Mutating a minibinder against ribosomal RNA large subunit methyltransferase H

The binder covered a largely helical surface of ribosomal RNA large subunit methyltransferase H from Caldimicrobium, where aromatic and aliphatic side chains lay among charged groups and neighboring loops. The starting design, a 91-residue minibinder, met this surface mainly through its first, third and fourth helices.

Target sequence: MIYILAPGPLKYPFVKEGLDYYLKGLTKWIKVEAFFPKVKGSFSTREERLKAEEETLLKNLPEKTFLIILDERREGFTTKEFSEFLERLLSREKSITFLIGGPEGISENLKRKAHKSLKISDFTLNHELALLVLSEALYRAISLLKGHPYHRE

Starting binder: GRSREEAEEEAERRASEFLAFLREQMGFSPSAVAYLRRRYRERRAALAAAGEEEPFLDTVFRVLAEFLRGSGEESFAERAAAFLRRERRRQ

Backbone model:
Amino acid sequence: MIYILAPGPLKYPFVKEGLDYYLKGLTKWIKVEAFFPKVKGSFSTREERLKAEEETLLKNLPEKTFLIILDERREGFTTKEFSEFLERLLSREKSITFLIGGPEGISENLKRKAHKSLKISDFTLNHELALLVLSEALYRAISLLKGHPYHRE
Amino acid sequence: GRSREEAEEEAERRASEFLAFLREQMGFSPSAVAYLRRRYRERRAALAAAGEEEPFLDTVFRVLAEFLRGSGEESFAERAAAFLRRERRRQ
């Protein structure tokens, strides 16, 4: 099963629409859930926001999950590489979590807890746009595993 | 019901709204938006020529992902030039 976890609430209607489109499409092939817990408070510094987001994300992180974070400094991957990676993980792990940070990124503590870091974009993105790009990447990779023509360009 | 022409016009209108969202809310430069619009139209034309249908959401998100991940034909340098002009002005 795949979890997608990021600080919420989501702000942009087009992002919500795109996420719904791809996540619903994924459910015919795999169990997928997305959770966007609200991060309460008012923050005067980057560090305060990161700490509050860390606490909220850790509280909602599934136990014994394979944790994947996004990091634009890593090497990219082809759809085939991502499909093969997911296939291997899904055969071994009961739970895989993709974690996307908020506007200030991901705390160092969460980075240390991650089992894998992946790049989904050549550019630093708004975190909601990153969610959208991730959902499309997952759909494309799984469509390849299932022989569905979506992955064809 | 609607004709195929009316459905495609609606798809184009919705795609334009998404591109405006990218420019106005996500900080994409006019050059990045122009590239995405061109790629969107190219794919819609190819789908029509093949007699295939696709929701506008599918097309716009494919084109966006292609641009951001570099899976299309444009080089990183070309995409960065369009995208980074906007980033240096935002903050």

All structures and binding changes described here were predicted by a computational model, and none was observed in an experiment. Each candidate was made from, and compared with, the best design so far, called the reference. Mutations always refer to the binder.

The first candidate combined Phe61→Leu and Leu68→Gln in the third helix. Phe61 had rested against target Gly18, Tyr22 and Leu132, while Leu68 touched target Phe123 and Leu125 and made a backbone hydrogen bond with target Asp122. Predicted binding strength seemed lower than for the reference. Leu61 traded target Gly18 for Glu136, and Gln68 kept the old contacts and added target Ser121. Elsewhere, binder Arg79 lost its salt bridge to target Asp122. Neither mutation could be singled out, and the pair was dropped.

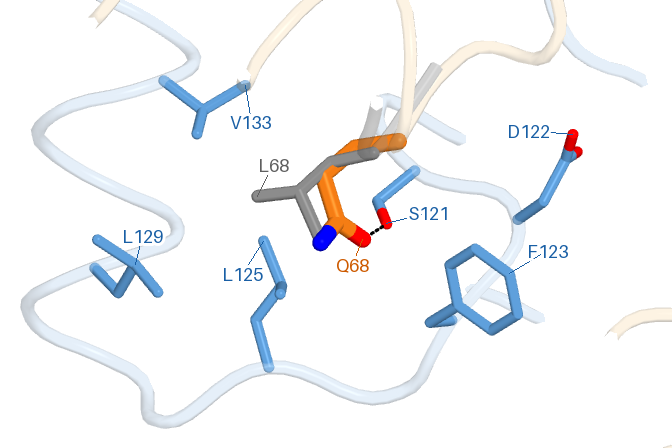
Leu68→Gln beside target Asp122, Phe123 and Leu125, with the old side chain gray, the new one orange and target residues blue. Here and below, any dashes link polar atoms that lie close in one sampled model; the text follows the consensus of the predictions, so the two can differ.

Gln25→Glu and Leu57→Asp came next. Gln25, in the first helix, had touched target Tyr12, and Leu57, in the third, had lain against target Glu17 and Tyr21. With both mutations, modelled binding came out much weaker, and the binder could not be placed reliably. Putting a carboxylate near target Glu17 may have been repulsive, although the two changes were not tested separately.

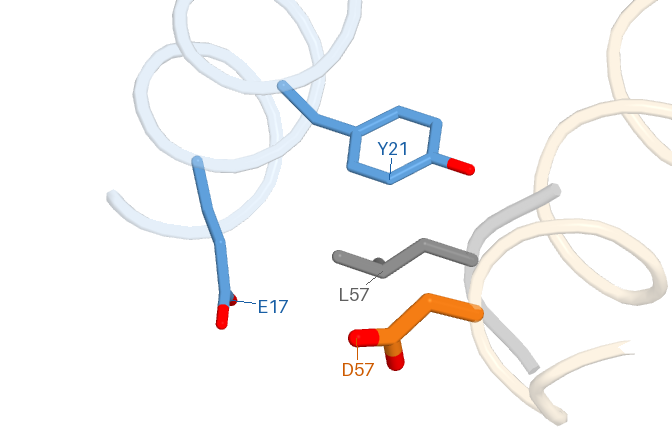
Leu57→Asp with target Glu17 and Tyr21.

Phe61→Leu was then tried alone, replacing the ring that met target Gly18, Tyr22 and Leu132. For this binder, the predicted association was strongly disfavored relative to the reference. Leucine reached the same residues, but binder Arg62 lost its hydrogen bond to target Arg152, and binder Leu68 and Arg79 lost their bonds to target Asp122. The smaller side chain may have shifted how this particular design sat on the target. It was not kept.

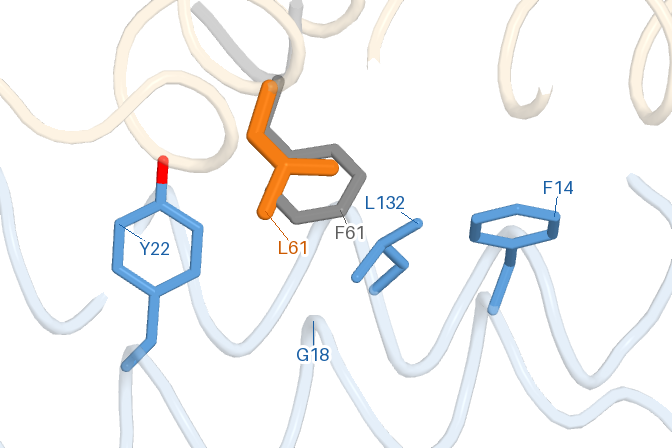
Phe61→Leu among target Phe14, Gly18, Tyr22 and Leu132.

Another candidate paired Arg62→Trp with Glu87→Gln. Arg62, in the third helix, had lain against target Tyr150 and hydrogen-bonded to the backbone of target Tyr150 and Arg152, close to the like charge of target Arg140. Glu87, in a loop, had no lasting contact. Under these mutations, predicted affinity went down sharply, and no dependable bound arrangement emerged. A bulky indole may have fitted poorly at position 62, but its effect was not isolated.

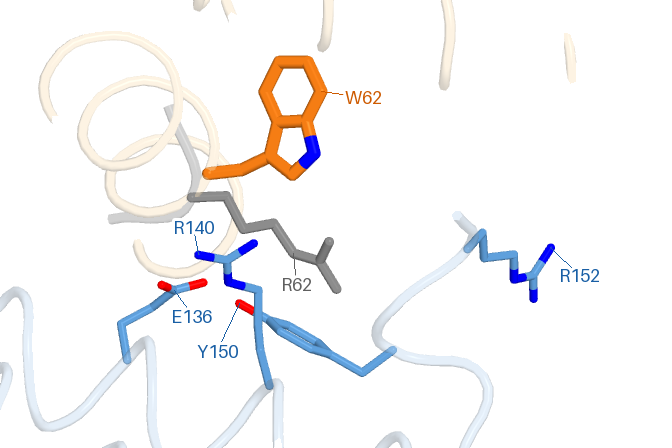
Arg62→Trp near target Arg140, Tyr150 and Arg152.

Phe21→Leu altered a first-helix residue that had nestled against target Tyr12 and Phe14. If this mutation was made, the model indicated, binding was likely to be far poorer. The binder's position became too uncertain for contacts to be read. Leucine is hydrophobic too, so the result suggested that these target rings needed the size or flat face of an aromatic partner.

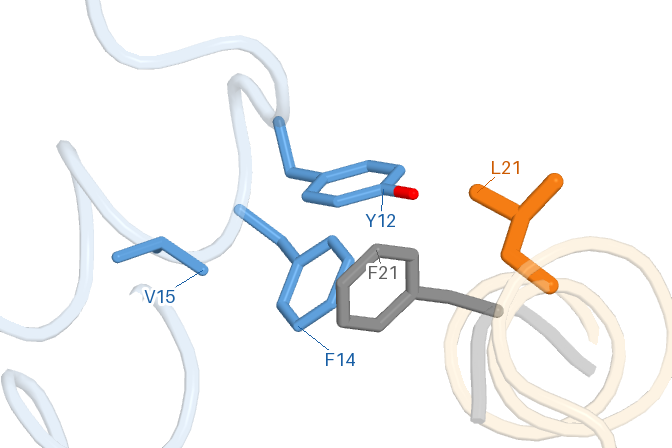
Phe21→Leu beside target Tyr12, Phe14 and Val15.

Asp58→Ala and Glu66→Asp were introduced together in the third helix. Asp58 had hydrogen-bonded to target Tyr21 and touched target Tyr150, while Glu66 sat near the like charge of target Glu153. Computed binding strength for this variant seemed higher than for the reference. Ala58 still touched target Tyr21, and the shorter Asp66 formed a salt bridge with target Arg140. Exchanging repulsion for attraction plausibly helped, as might removing a charge from beside the tyrosines, but the credit could not be divided. This candidate became the reference, and both mutations were carried forward.

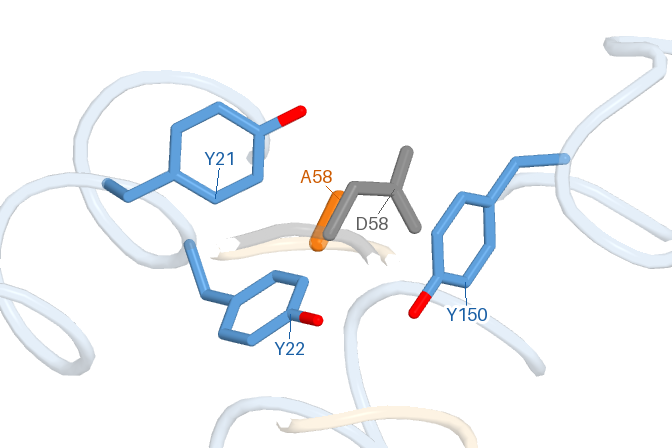
Asp58→Ala with target Tyr21, Tyr22 and Tyr150.

Arg62→Gln removed a positive side chain that lay against target Arg140 and bonded to the backbone of target Tyr150 and Arg152. With glutamine, predicted binding came out about equal to the reference. Gln62 touched target Tyr150 but made neither hydrogen bond. Relief of charge repulsion may have offset that loss, and the reference stayed unchanged.

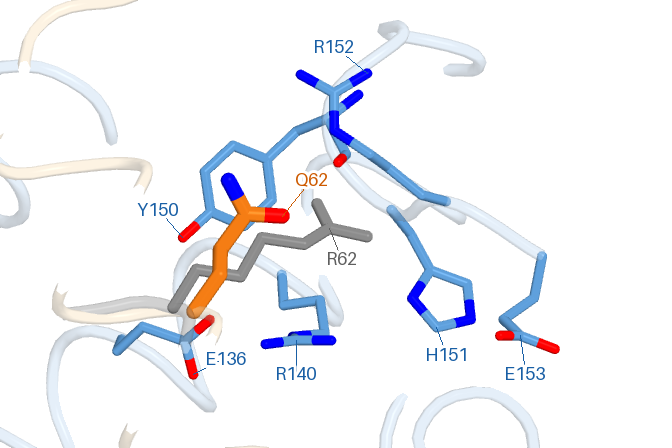
Arg62→Gln near target Arg140, Tyr150 and Arg152.

Leu57→Ile changed the branching of a residue that now only grazed target Glu17 and Tyr22. For the binder carrying it, the modelled association was on par with the reference. Ile57 settled against target Glu17 and Tyr21, and neighboring binder Phe56 reached target Phe14 and Glu17. Either aliphatic shape apparently served here, and leucine was retained.

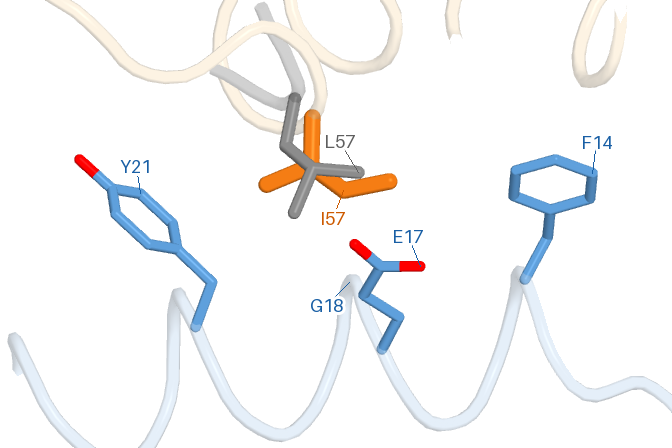
Leu57→Ile beside target Glu17, Gly18 and Tyr21.

Arg79→Lys was made in the fourth helix, where arginine had formed a salt bridge with target Asp122 and leaned on target Phe123. Under this mutation, predicted affinity went down. Lys79 held no persistent contact, and binder Phe76 and Phe83 also came away from target Phe123. Positive charge alone seemed insufficient, perhaps because arginine's longer reach and flat guanidinium group helped hold this helix against the target loop.

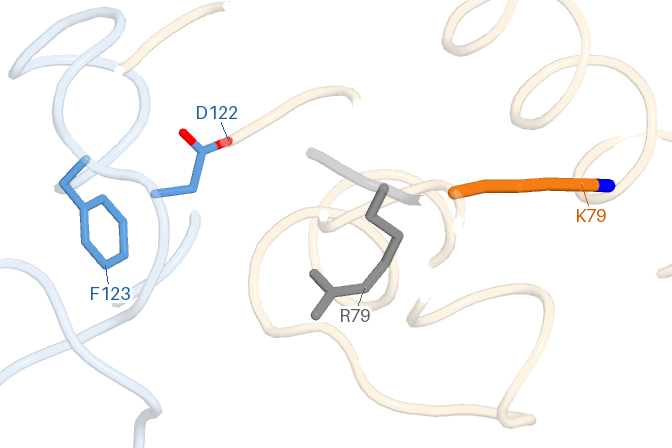
Arg79→Lys with target Asp122 and Phe123.

Arg90→Ile affected a loop residue near the binder's C-terminus that had no regular partner on the target. With isoleucine there, binding was expected to be comparable to the reference. Ile90 touched target Thr124, but this peripheral contact apparently added little, and the mutation was not adopted.

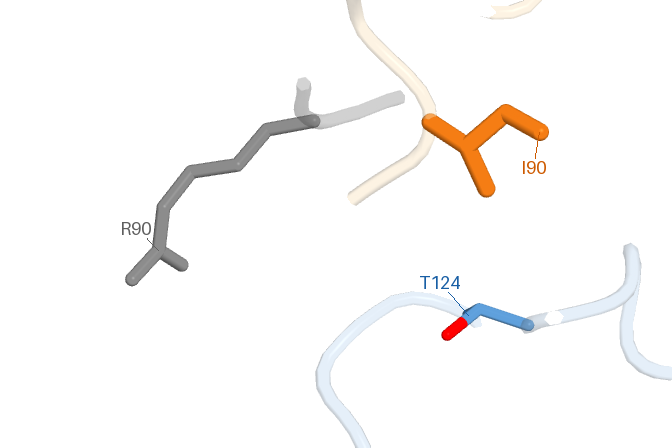
Arg90→Ile near target Thr124, with the old binder overlaid on the new pose.

Arg14→Met replaced the first-helix residue that formed a salt bridge with target Glu17. Predicted binding strength for this variant seemed far lower than for the reference. Met14 found no stable partner, binder Glu17 left target Phe14, and binder Phe28 left target Leu129. Methionine is long but uncharged, so the missing ion pair had probably helped position the first helix.

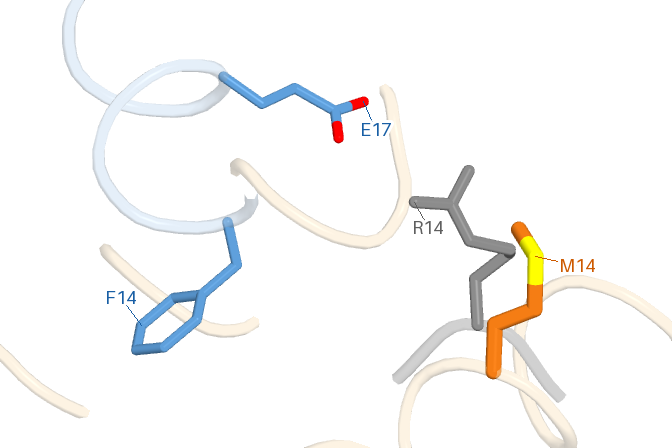
Arg14→Met with target Phe14 and Glu17.

Glu17→Asp shortened a first-helix side chain that rested on target Phe14. With this mutation, computed binding came out about equal to the reference. Asp17 kept the contact, suggesting that the extra methylene mattered little. Glutamate remained in place.

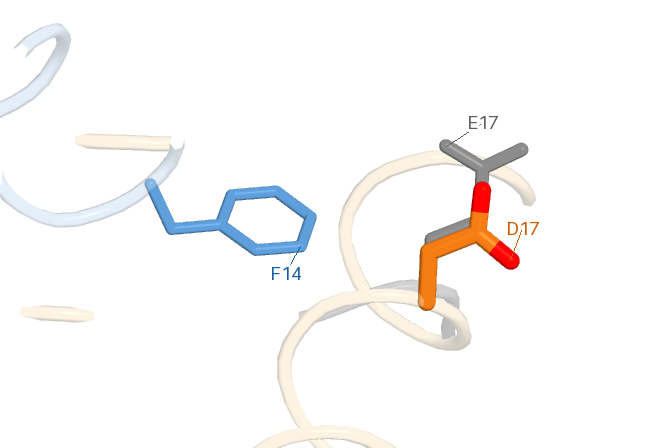
Glu17→Asp beside target Phe14.

Arg62→His was combined with Leu68→Ile. Arg62 had met target Arg140 and the backbone of target Tyr150 and Arg152, while Leu68 had touched target Phe123 and Leu125 and bonded to the backbone of target Asp122. For the binder carrying both, the predicted association was on par with the reference. His62 preserved arginine's hydrogen bonds and added a backbone one to target Arg140. Ile68 gave up target Asp122 and Phe123 but gained target Ser121, Leu129 and Val133. Elsewhere, binder Glu52 gained a salt bridge to target Arg152, and binder Arg69 lost its bridge to target Glu136. Gains and losses may have balanced, and neither mutation was kept.

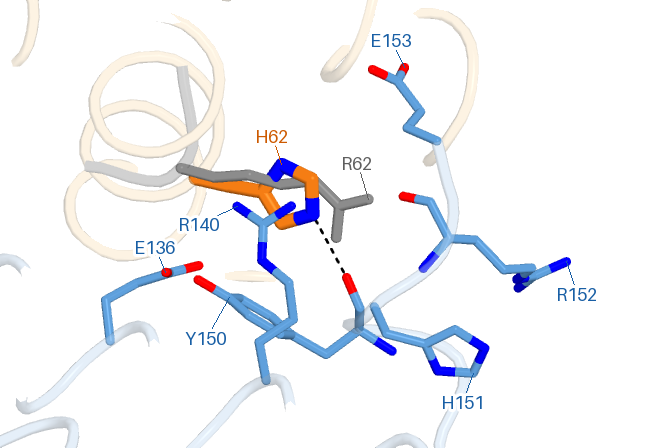
Arg62→His near target Arg140, Tyr150 and Arg152.

Phe18→Leu changed a first-helix ring that spanned target Phe14 and Leu132. Under this mutation, modelled affinity went down. Leu18 reached only target Phe14, and binder Arg14 lost its salt bridge to target Glu17. Phenylalanine's shape probably bridged the two hydrophobic target residues in a way leucine could not.

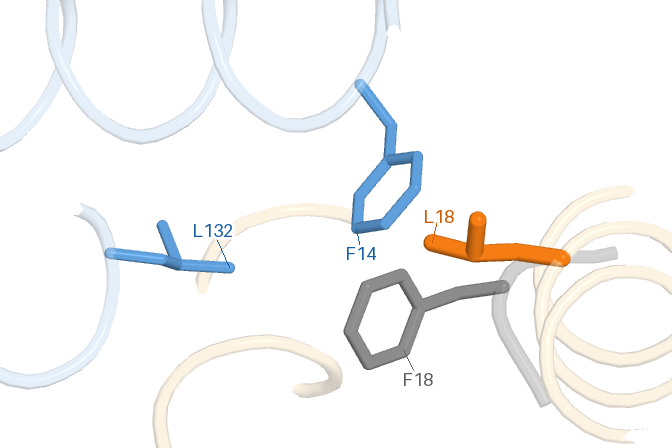
Phe18→Leu with target Phe14 and Leu132.

Arg14→Met was then paired with Phe18→Trp, altering both the salt bridge to target Glu17 and the ring between target Phe14 and Leu132. If both were made, binding was predicted to be poorer than for the reference. Met14 again had no partner, and Trp18, despite its size, touched only target Phe14. The decline was milder than with Arg14→Met alone, so tryptophan may have compensated in part, possibly through a shift that let binder Glu52 pair with target Arg152. The pair was set aside.

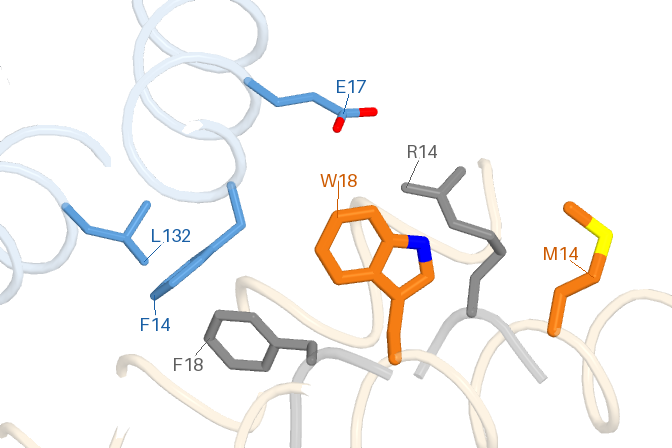
Phe18→Trp and Arg14→Met with target Phe14, Glu17 and Leu132.

Arg90→Gln revisited the loop position where arginine had no consistent contact. Predicted binding strength seemed level with the reference. Gln90 also stayed clear of the target, which, together with the isoleucine result, suggested that this position contributed little. Arginine was retained.

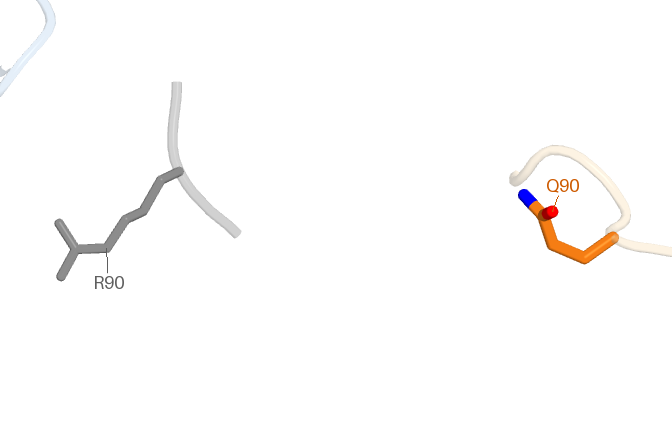
Arg90→Gln, with the old binder overlaid on the new pose and no target residue close enough to draw.

Phe61→Leu was tried on the reference containing Ala58 and Asp66, where the ring still met target Gly18, Tyr22 and Leu132. With this mutation, predicted binding came out stronger than for the reference. Leu61 kept target Tyr22 and Leu132, while binder Leu57 took over the contact with target Gly18. Binder Leu22 reached target Leu129, and binder Gln25 regained target Tyr12. The same mutation had fared far worse in the starting design, so its effect seemed to depend on the changes at positions 58 and 66. These may have let the helix settle around a smaller side chain, though the contacts did not fully explain the reversal. This candidate became the reference.

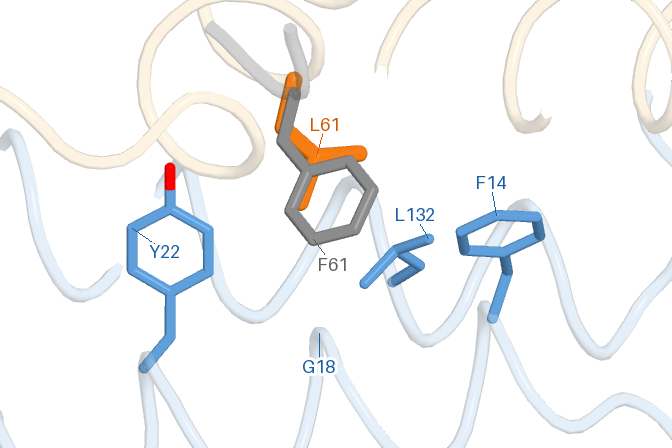
Phe61→Leu among target Phe14, Gly18, Tyr22 and Leu132.

The best design overall carried Asp58→Ala, Phe61→Leu and Glu66→Asp. It was predicted to bind far better than the starting design, and its interface was modelled with confidence.

Final binder: GRSREEAEEEAERRASEFLAFLREQMGFSPSAVAYLRRRYRERRAALAAAGEEEPFLATVLRVLADFLRGSGEESFAERAAAFLRRERRRQ

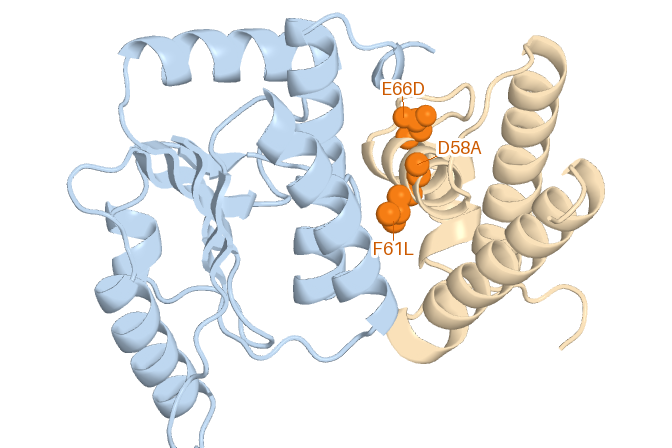
The final complex, with the target pale blue, the binder pale orange and the side chains that differ from the start shown as orange spheres.

Taken together, the predictions favored phenylalanine at binder positions 18 and 21, covering target Tyr12, Phe14 and Leu132. They also favored arginine at binder positions 14 and 79, paired with target Glu17 and Asp122. Around target Phe123, the final model placed binder Leu68, Phe76 and Phe83. Along the binder's third helix, the preferred combination was a small Ala58 against target Tyr21, an Asp66 paired with target Arg140 and, only alongside that pair, Leu61 against target Tyr22 and Leu132.

Binder positions 17 and 90 tolerated the changes tried, position 57 accepted isoleucine, and position 62 accepted glutamine or, alongside Ile68, histidine. The predictions argued against leucine at binder position 18 or 21, methionine at 14 and lysine at 79. They also cautioned against aspartate at 57 and tryptophan at 62, although each was tested only with a second mutation.